The target was a GRAM domain-containing protein from Candidatus Lokiarchaeota archaeon.

Target sequence: MVKLFGKKIRRILEKFNEGDIILVSKWANFFGQKSKGSKQVRGNGVLVLTKEELFFQMFLPKRILKVSINDIIDVKKESHHLRKTKYIDLLKVEFIIENGEEDSVAWWVKKLEDWITKIDVLIK

Starting nanobody, numbered sequentially rather than by an antibody scheme: EVQLVESGGGLVQAGGSLRLFCAASGFISSNDIMAWLRQAPGKRREWVALITSYGRLHYADSVKDRFTISRDNAKNTVSLQMNSLKPEDTAIYFCARRLESNVYLWGQGTQVTVSS

Folding the sequences together gives this model.
């Protein structure tokens, strides 16, 4: 999968100065944004953490989500029920949107604990 | 049980200033996320200002550079300094404390009226 999107991944990462990137997941699974409801487009993409923002770009269709670090109010692990007794742990980020309401987004990522730790340091 | 009580509201002429206070009856940690919201007649409640658990400040665009949220942990209070007030700022102002994800404790509110 990552090899099939190699050029797209490189183009996405070229948007950032290499020294500004704190973490990257070249294959993050987007589980949705709370405010967008159940009919939103979901899928895999690239997740990037910098000192200024958490950036996600979906592979297909192209969808970009940005969350400013300054808007993040919490980061946590969230257990997600897939089916029957199967659960997975997601990266959940809670933040304030423009109208002042609380919103959240969730991804599956490898090395989840690294993501939580690095984001927590930035929002402290 | 924590209760939030807002004060400092009143009538003020356009261009004037007011300072709102939010007192808590119980302990408020310096790590609590606190906010001010307002509701004008016939409108939805909207965010005005927020202070995060680590002291970062957020403001609605309509009040940015005019309002300042601050916290006094020793006095267990949160305040909102409102400068250059406009008639559009007329609303009931509420103090709020985030208890957990999407769960907030609200005060009863204090009325601010800005006349021309």
């Amino acid at each position: 999968m990552v090899k099939l999107f190699g050029k797209k991944i490189r183009r996405i990462l070229e948007k950032f100065n290499e020294g500004d990137i704190i973490l990257v997941s070249k294959w993050a699974n987007f589980f949705g944004q709370k405010s967008k409801g159940s009919k939103q487009v979901r899928g895999n993409g690239v997740l990037v953490l910098t000192k200024e923002e958490l950036f996600f770009q979906m592979f297909l269709p192209k969808r970009i989500l940005k969350v400013s670090i300054n808007d993040i109010i919490d980061v946590k692990k969230e257990s997600h029920h897939l089916r029957k007794t199967k659960y997975i742990d997601l990266l959940k980020v809670e933040f304030i949107i423009e109208n002042g309401e609380e919103d959240s987004v969730a991804w599956w990522v490898k090395k989840l604990e690294d993501w939580i730790t690095k984001i927590d340091v930035l929002i402290k | 049980e924590v209760q939030l009580v807002e004060s400092g509201g009143g009538l003020v002429q356009a261009g004037g200033s007011l300072r709102l206070f939010c007192a808590a009856s119980g302990f408020i940690s310096s790590n609590d996320i606190m906010a001010w919201l307002r509701q004008a007649p016939g409108k939805r409640r909207e965010w005005v200002a927020l202070i995060t658990s680590y002291g970062r400040l957020h403001y609605a665009d309509s009040v940015k550079d005019r309002f300042t949220i601050s916290r006094d942990n020793a006095k267990n209070t949160v305040s909102l300094q409102m400068n250059s007030l406009k008639p559009e700022d007329t609303a009931i102002y509420f103090c709020a404390r985030r208890l957990e994800s999407n769960v907030y404790l609200w005060g009863q509110g204090t009325q601010v009226t800005v006349s021309s």

All structures and binding outcomes here were predicted from modelled interfaces, and none was measured.

## Candidate 1: Y104M

Tyr104, in the binder's CDR3, hydrogen-bonded to target Glu102. With methionine in its place, predicted affinity was lower, and the starting design remained the template. The variant could not be placed reliably on the target. Methionine has no hydroxyl to offer a carboxylate, so losing that bond was a plausible cause.

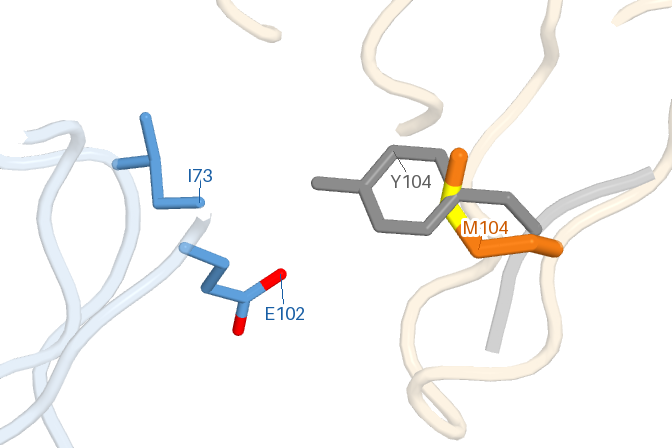
Y104M overlaid on the template's pose, with the old side chain gray, the new one orange, and target Ile73 and Glu102 blue. The close-ups each come from a single predicted structure, whose polar contacts are dashed; the text counts only contacts that most of the models share.

## Candidate 2: Y104T

The same tyrosine, the partner of target Glu102, was changed to threonine. This candidate ranked lower than the template and had no dependable binding geometry. Threonine has a hydroxyl, but holds it close to the backbone, probably too far from the glutamate.

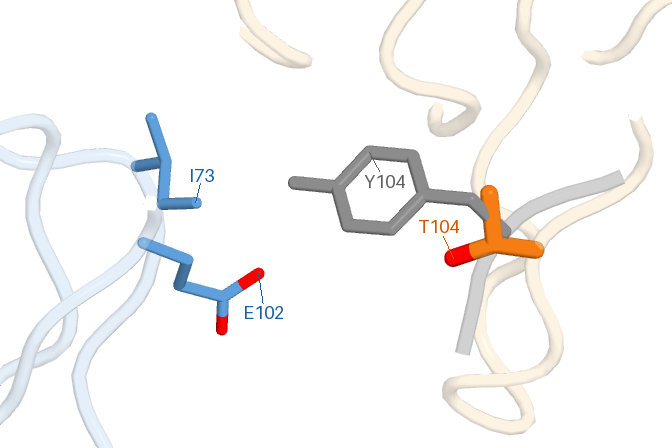
Y104T laid onto the template's pose beside target Ile73 and Glu102.

## Candidate 3: R98F

Arg98 in CDR3 lay against target Ile73 and formed salt bridges with target Glu94 and Glu102. Phenylalanine here made a poorer predicted binder, whose placement was uncertain. The ring might suit the isoleucine, but it offered no charge or hydrogen bond to the glutamates.

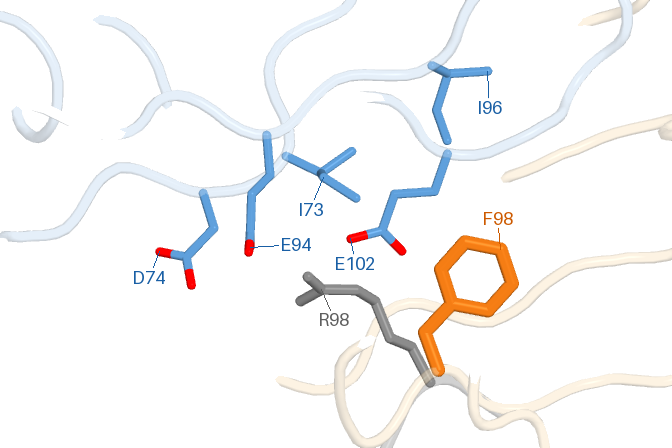
R98F superimposed on the template's pose among target Ile73, Asp74, Glu94, Ile96 and Glu102.

## Candidate 4: R56P and Y104K

Proline replaced CDR2 Arg56, which hydrogen-bonded to target Asn70 and the Leu122 backbone, while lysine replaced Tyr104, bonded to target Glu102. The pair came out behind in the prediction, with no trustworthy pose. Proline cannot donate those bonds and may have distorted the loop, while lysine lacks tyrosine's ring. Either could have been responsible.

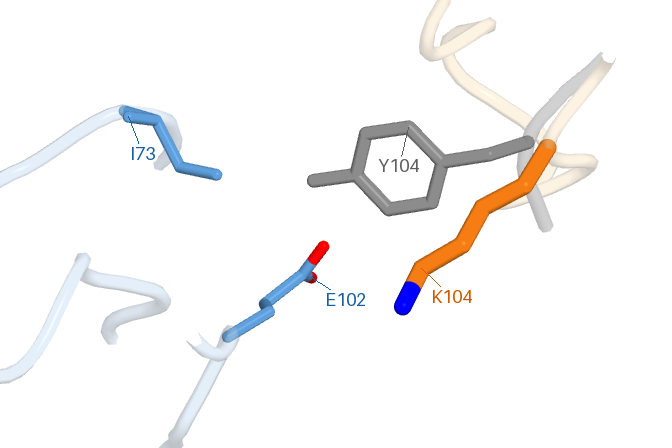
The Y104K replacement laid onto the template's pose near target Ile73 and Glu102.

## Candidate 5: R56S

Binder Arg56, which reached target Asn70 and Leu122, was now replaced alone. The serine variant ranked lower, and its contacts could not be assigned with confidence. Serine was probably too short to span the gap that arginine had bridged.

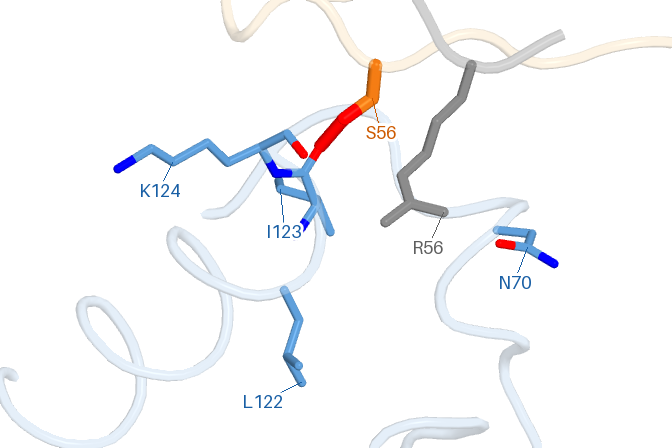
R56S with target Asn70, Leu122, Ile123 and Lys124.

## Candidate 6: N102G

The binder's Asn102, in CDR3, rested against the target's Glu102 and hydrogen-bonded to it through its own backbone. Predicted affinity fell with glycine, and no convincing pose emerged. Glycine can still make backbone bonds, so the cost in this template may have come from lost packing or a looser loop.

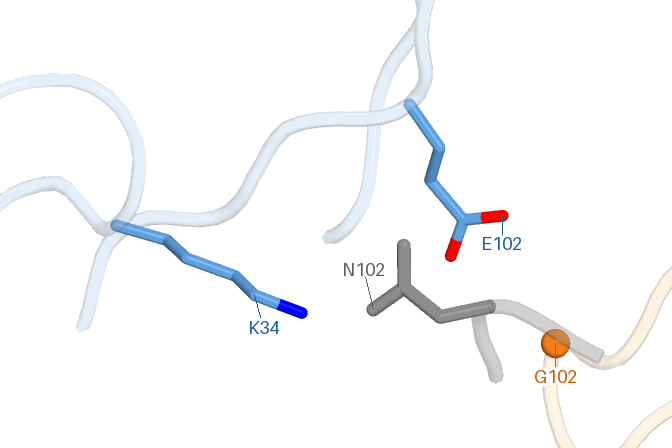
N102G overlaid on the template's pose, with target Lys34 and Glu102.

## Candidate 7: S101V

Valine was substituted for CDR3 Ser101, which hydrogen-bonded to target Lys76 and Glu94. The modelled interface improved, and this candidate became the template.

Val101 packed against target Lys34, Glu94, Glu102 and Asp103, and the binder shifted. Its Thr52 and His58 gained contact with target Ile73, His58 stopped packing against target Asn70, and its Tyr54 gained a hydrogen bond to target Asp120. Charged residues have nonpolar stems, and a branched hydrophobic group seemingly fitted among these well enough to outweigh serine's bonds.

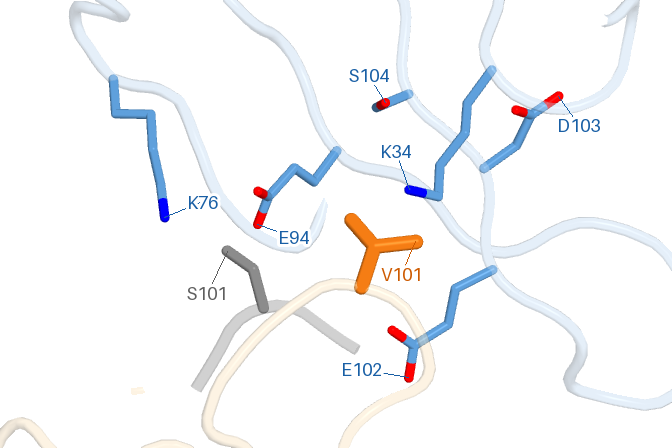
S101V among target Lys34, Lys76, Glu94, Glu102, Asp103 and Ser104.

## Candidate 8: R98Y and N102G

Both replacements fell in CDR3, where Arg98 bridged target Glu94 and Glu102 beside Ile73, and Asn102 bonded to and leaned on target Glu102. Together they ranked below the template.

Tyr98 kept contact with Ile73 and hydrogen-bonded to Glu94, but the salt bridges were gone, and Gly102 only grazed Glu102. Binder Ile33 gained contact with target Ile73 as His58 lost it. A weaker hold on the glutamates was a likely cause, though the two effects could not be separated.

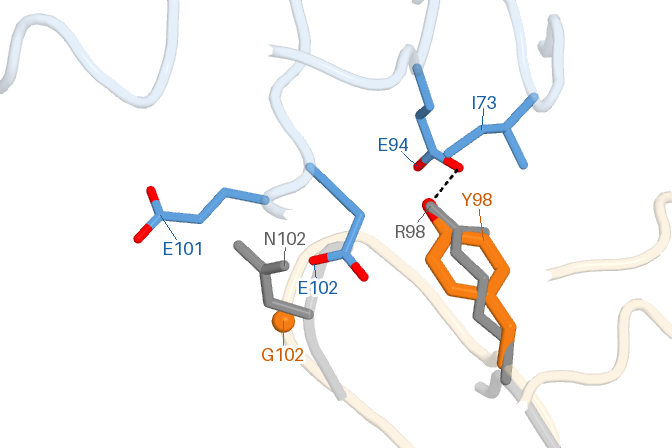
R98Y and N102G with target Ile73, Glu94, Glu101 and Glu102.

## Candidate 9: R98N

Binder Arg98, paired with target Glu94 and Glu102 and lying along Ile73, was changed to asparagine. Predicted affinity was far lower, and the model settled on no reliable arrangement. A short, neutral amide presumably supplied neither the charge for the glutamates nor the length to cover the isoleucine.

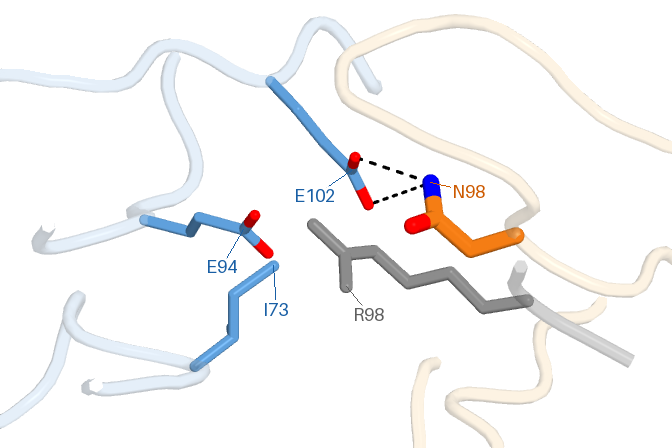
R98N beside target Ile73, Glu94 and Glu102.

## Candidate 10: T52S

Thr52 in CDR2 touched target Ile73, and serine removed only its methyl group. The result was a poorer predicted binder without a well-defined pose. That methyl may have helped with packing or with holding the loop's shape.

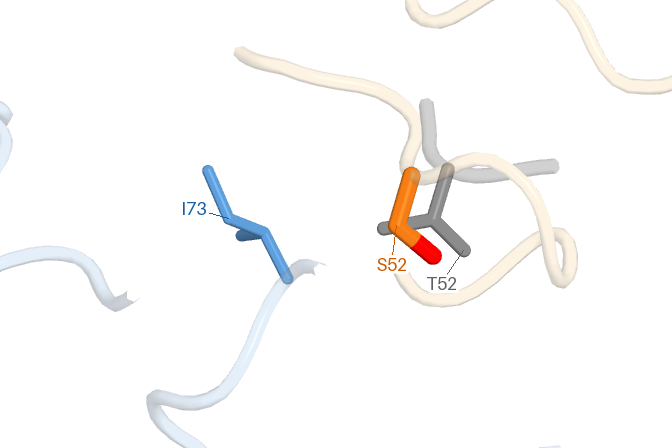
T52S next to target Ile73.

## Candidate 11: V101A

Binder Val101, nestled among target Lys34, Glu94, Glu102 and Asp103, was trimmed to alanine. The modelled interface deteriorated. Ala101 made only glancing contact with the glutamates, and binder Tyr54 lost its bond to target Asp120 and its contact with Ile123. Taken with the original serine, this suggested that the site favored valine's bulk.

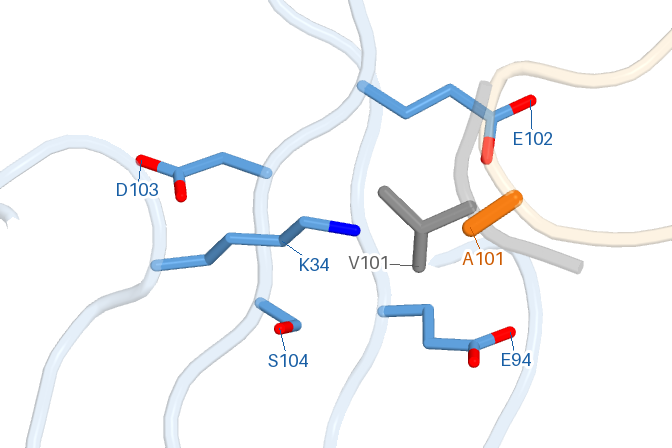
V101A with target Lys34, Glu94, Glu102, Asp103 and Ser104.

## Candidate 12: L50M and H58F

In CDR2, Leu50 only brushed target Ile73 and Glu102, while His58 sat against target Asp71, Ile73 and Ile96. With methionine and phenylalanine, the candidate came out ahead in the prediction, and both replacements were carried forward.

Met50 packed against Ile73, and Phe58 kept histidine's partners. Binder Trp47 gained a hydrogen bond to the target's Gly100 backbone and contact with Glu102, and binder Arg56 bonded to the target's Ile69 backbone. Some packing by binder Thr52, Tyr54 and Arg98 was lost. A flexible methionine and a less polar ring plausibly suited the isoleucine patch, but neither was tested alone.

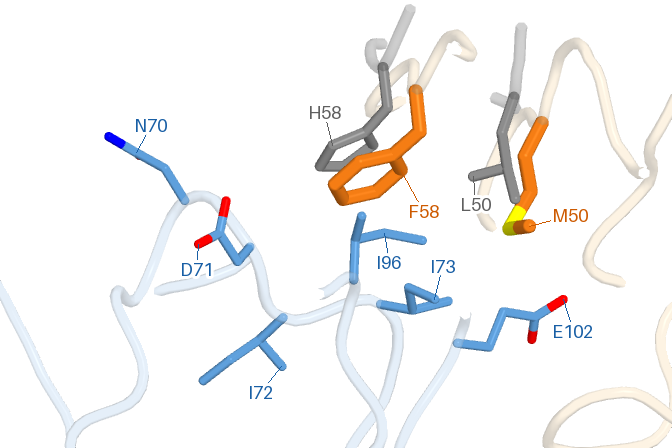
L50M and H58F with target Asn70, Asp71, Ile72, Ile73, Ile96 and Glu102.

## Candidate 13: Y54E and R98K

CDR2 Tyr54 lay against target Lys124, and binder Arg98 still engaged target Ile73, Glu94 and Glu102. Replacing them with glutamate and lysine lowered predicted affinity. Glu54 stayed against Lys124, while Lys98 kept both salt bridges but lost Ile73. Charge alone may therefore have been insufficient at position 98, although the new acid at 54 could also have contributed.

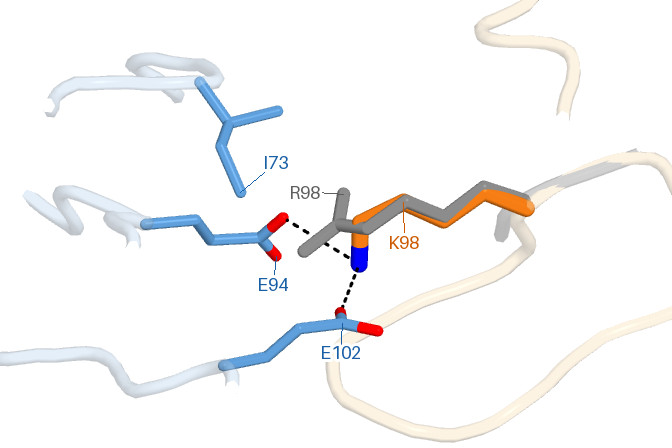
The R98K replacement with target Ile73, Glu94 and Glu102.

## Candidate 14: Y104E

In this template, binder Tyr104 both hydrogen-bonded to and rested on target Glu102. The glutamate variant ranked far lower and could not be positioned with confidence. Besides removing the ring and its hydroxyl, the replacement probably set one negative charge against another.

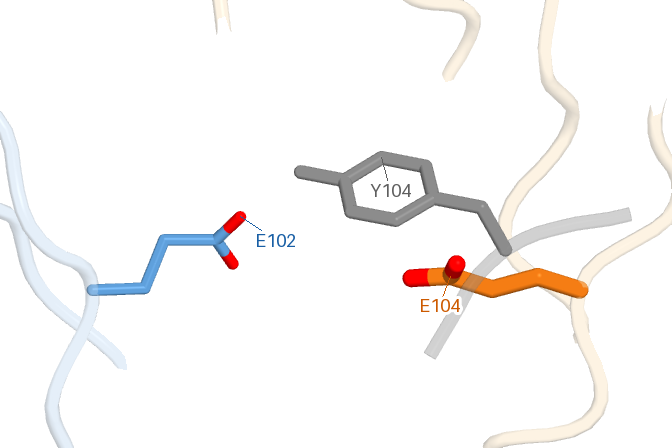
Y104E laid onto the template's pose by target Glu102.

## Candidate 15: N102L

Leucine took the place of binder Asn102, which met target Glu102 through packing and a backbone hydrogen bond. Predicted affinity was essentially unchanged, so the template was kept. Leu102 preserved both interactions, suggesting that the side-chain amide was dispensable. Elsewhere, binder Val101 gained a backbone bond to target Glu94, and Trp47 lost packing against target Gly100.

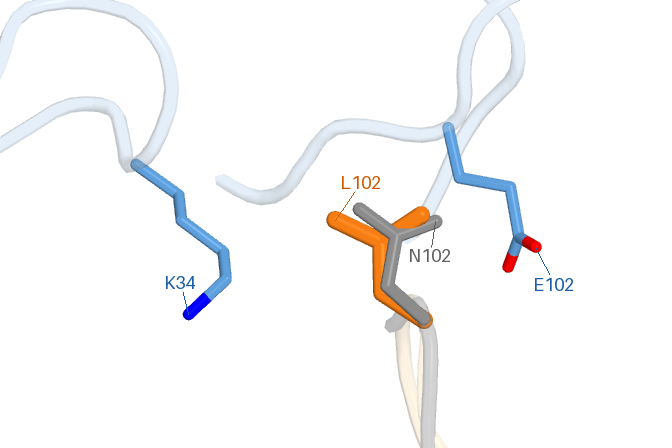
N102L near target Lys34 and Glu102.

## Candidate 16: Y54N

Binder Tyr54, resting against target Lys124, became asparagine. The candidate ranked about level with the template and was not adopted. Asn54 kept the same contact, so the aromatic ring apparently added little in this setting.

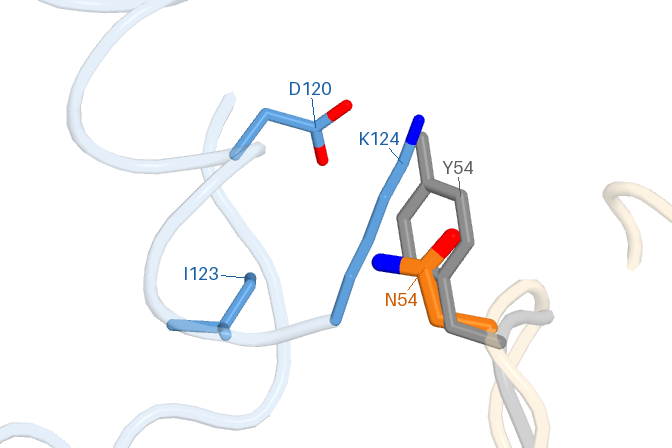
Y54N with target Asp120, Ile123 and Lys124.

## Candidate 17: E100Y

Glu100 in CDR3 formed a salt bridge with target Lys92 but also sat near the like-charged target Glu94. Tyrosine here came out behind in the prediction. It scarcely reached Glu94, and binder Ile33 and Trp47 lost contact with target Asp74 and Glu102, respectively. The salt bridge was apparently worth more than relief from the repulsion.

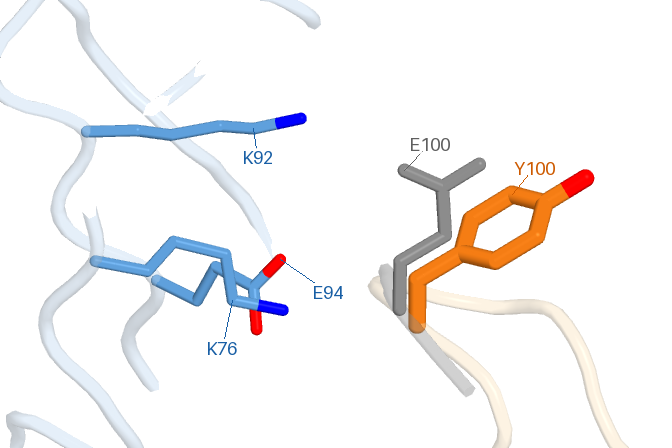
E100Y among target Lys76, Lys92 and Glu94.

## Candidate 18: S53R

Ser53 in CDR2 had no consistent contact with the target. Arginine there gave a better predicted binder, which became the template. Arg53 formed a salt bridge with target Asp74, although binder Trp47 lost packing against target Gly100. The long, positive side chain probably helped by reaching an acid that serine could not.

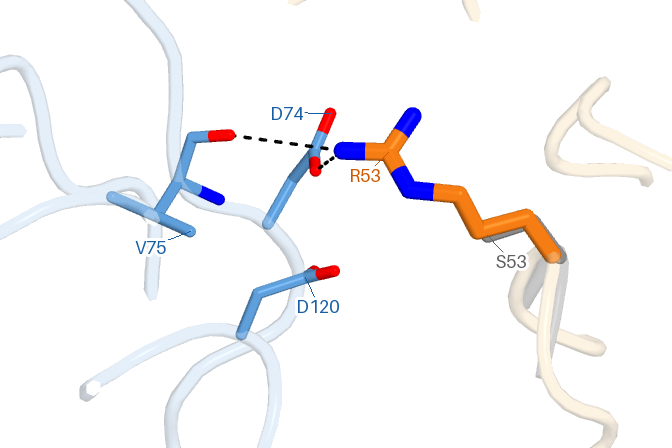
S53R with target Asp74, Val75 and Asp120.

## Candidate 19: E100D and N102G

Binder Glu100 paired with target Lys92 near Glu78 and Glu94, while binder Asn102 lay against and bonded to target Glu102. Shortening them to aspartate and glycine left predicted affinity about the same, and the template stayed.

Asp100 retained the salt bridge and remained near Glu94, though no longer near Glu78. Gly102 kept the backbone bond, while binder Trp47 lost contact with target Glu102. Glycine had been unfavorable in the starting design, and the contacts did not reveal whether aspartate or the intervening replacements made it tolerable.

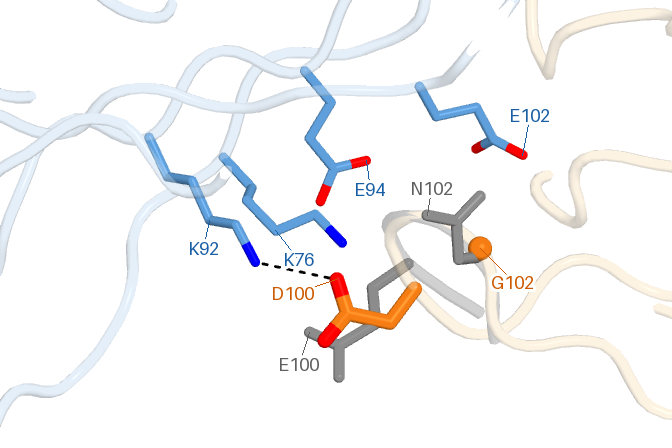
E100D and N102G with target Lys76, Lys92, Glu94 and Glu102.

## What the predictions favored

The best design was candidate 18, carrying L50M, S53R, H58F and S101V. It ranked far higher than the starting nanobody, and its interface was predicted with moderate confidence.

Final sequence: EVQLVESGGGLVQAGGSLRLFCAASGFISSNDIMAWLRQAPGKRREWVAMITRYGRLFYADSVKDRFTISRDNAKNTVSLQMNSLKPEDTAIYFCARRLEVNVYLWGQGTQVTVSS

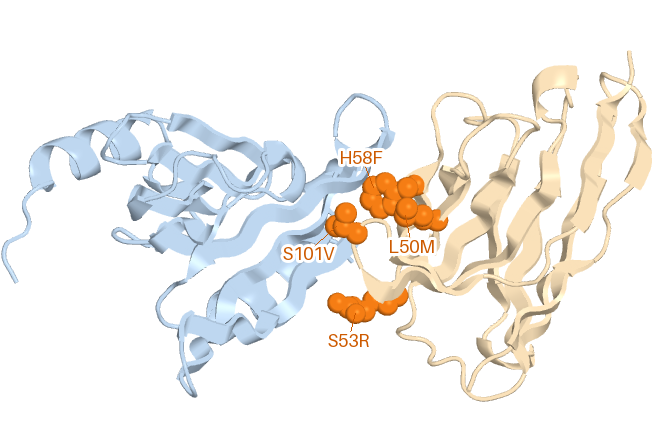
The final complex, with the target pale blue, the binder pale orange and side chains that differ from the start as orange spheres.

The predictions favored a binder that met the target's acids with long hydrogen-bond donors: Arg98 for target Glu94 and Glu102, Tyr104 for target Glu102, and Arg53 for target Asp74. Binder Arg56 reached the target backbone at Ile69, Leu122 and Ile123, and an acid at binder position 100 answered target Lys92.

They also favored nonpolar packing, with valine at binder position 101 and the Met50 and Phe58 pair joining Trp47 over target Ile73 and Ile96. Binder positions 54 and 102 were more forgiving, accepting asparagine and leucine, respectively, although glycine at 102 depended on context.

Shrinking binder Thr52, Arg56 or Val101 was disfavored, as was giving up the salt bridge at position 100. Every candidate that replaced Arg98 or Tyr104 had lower predicted affinity, and the choices most worth avoiding were a short, neutral residue at 98 and a negative charge at 104.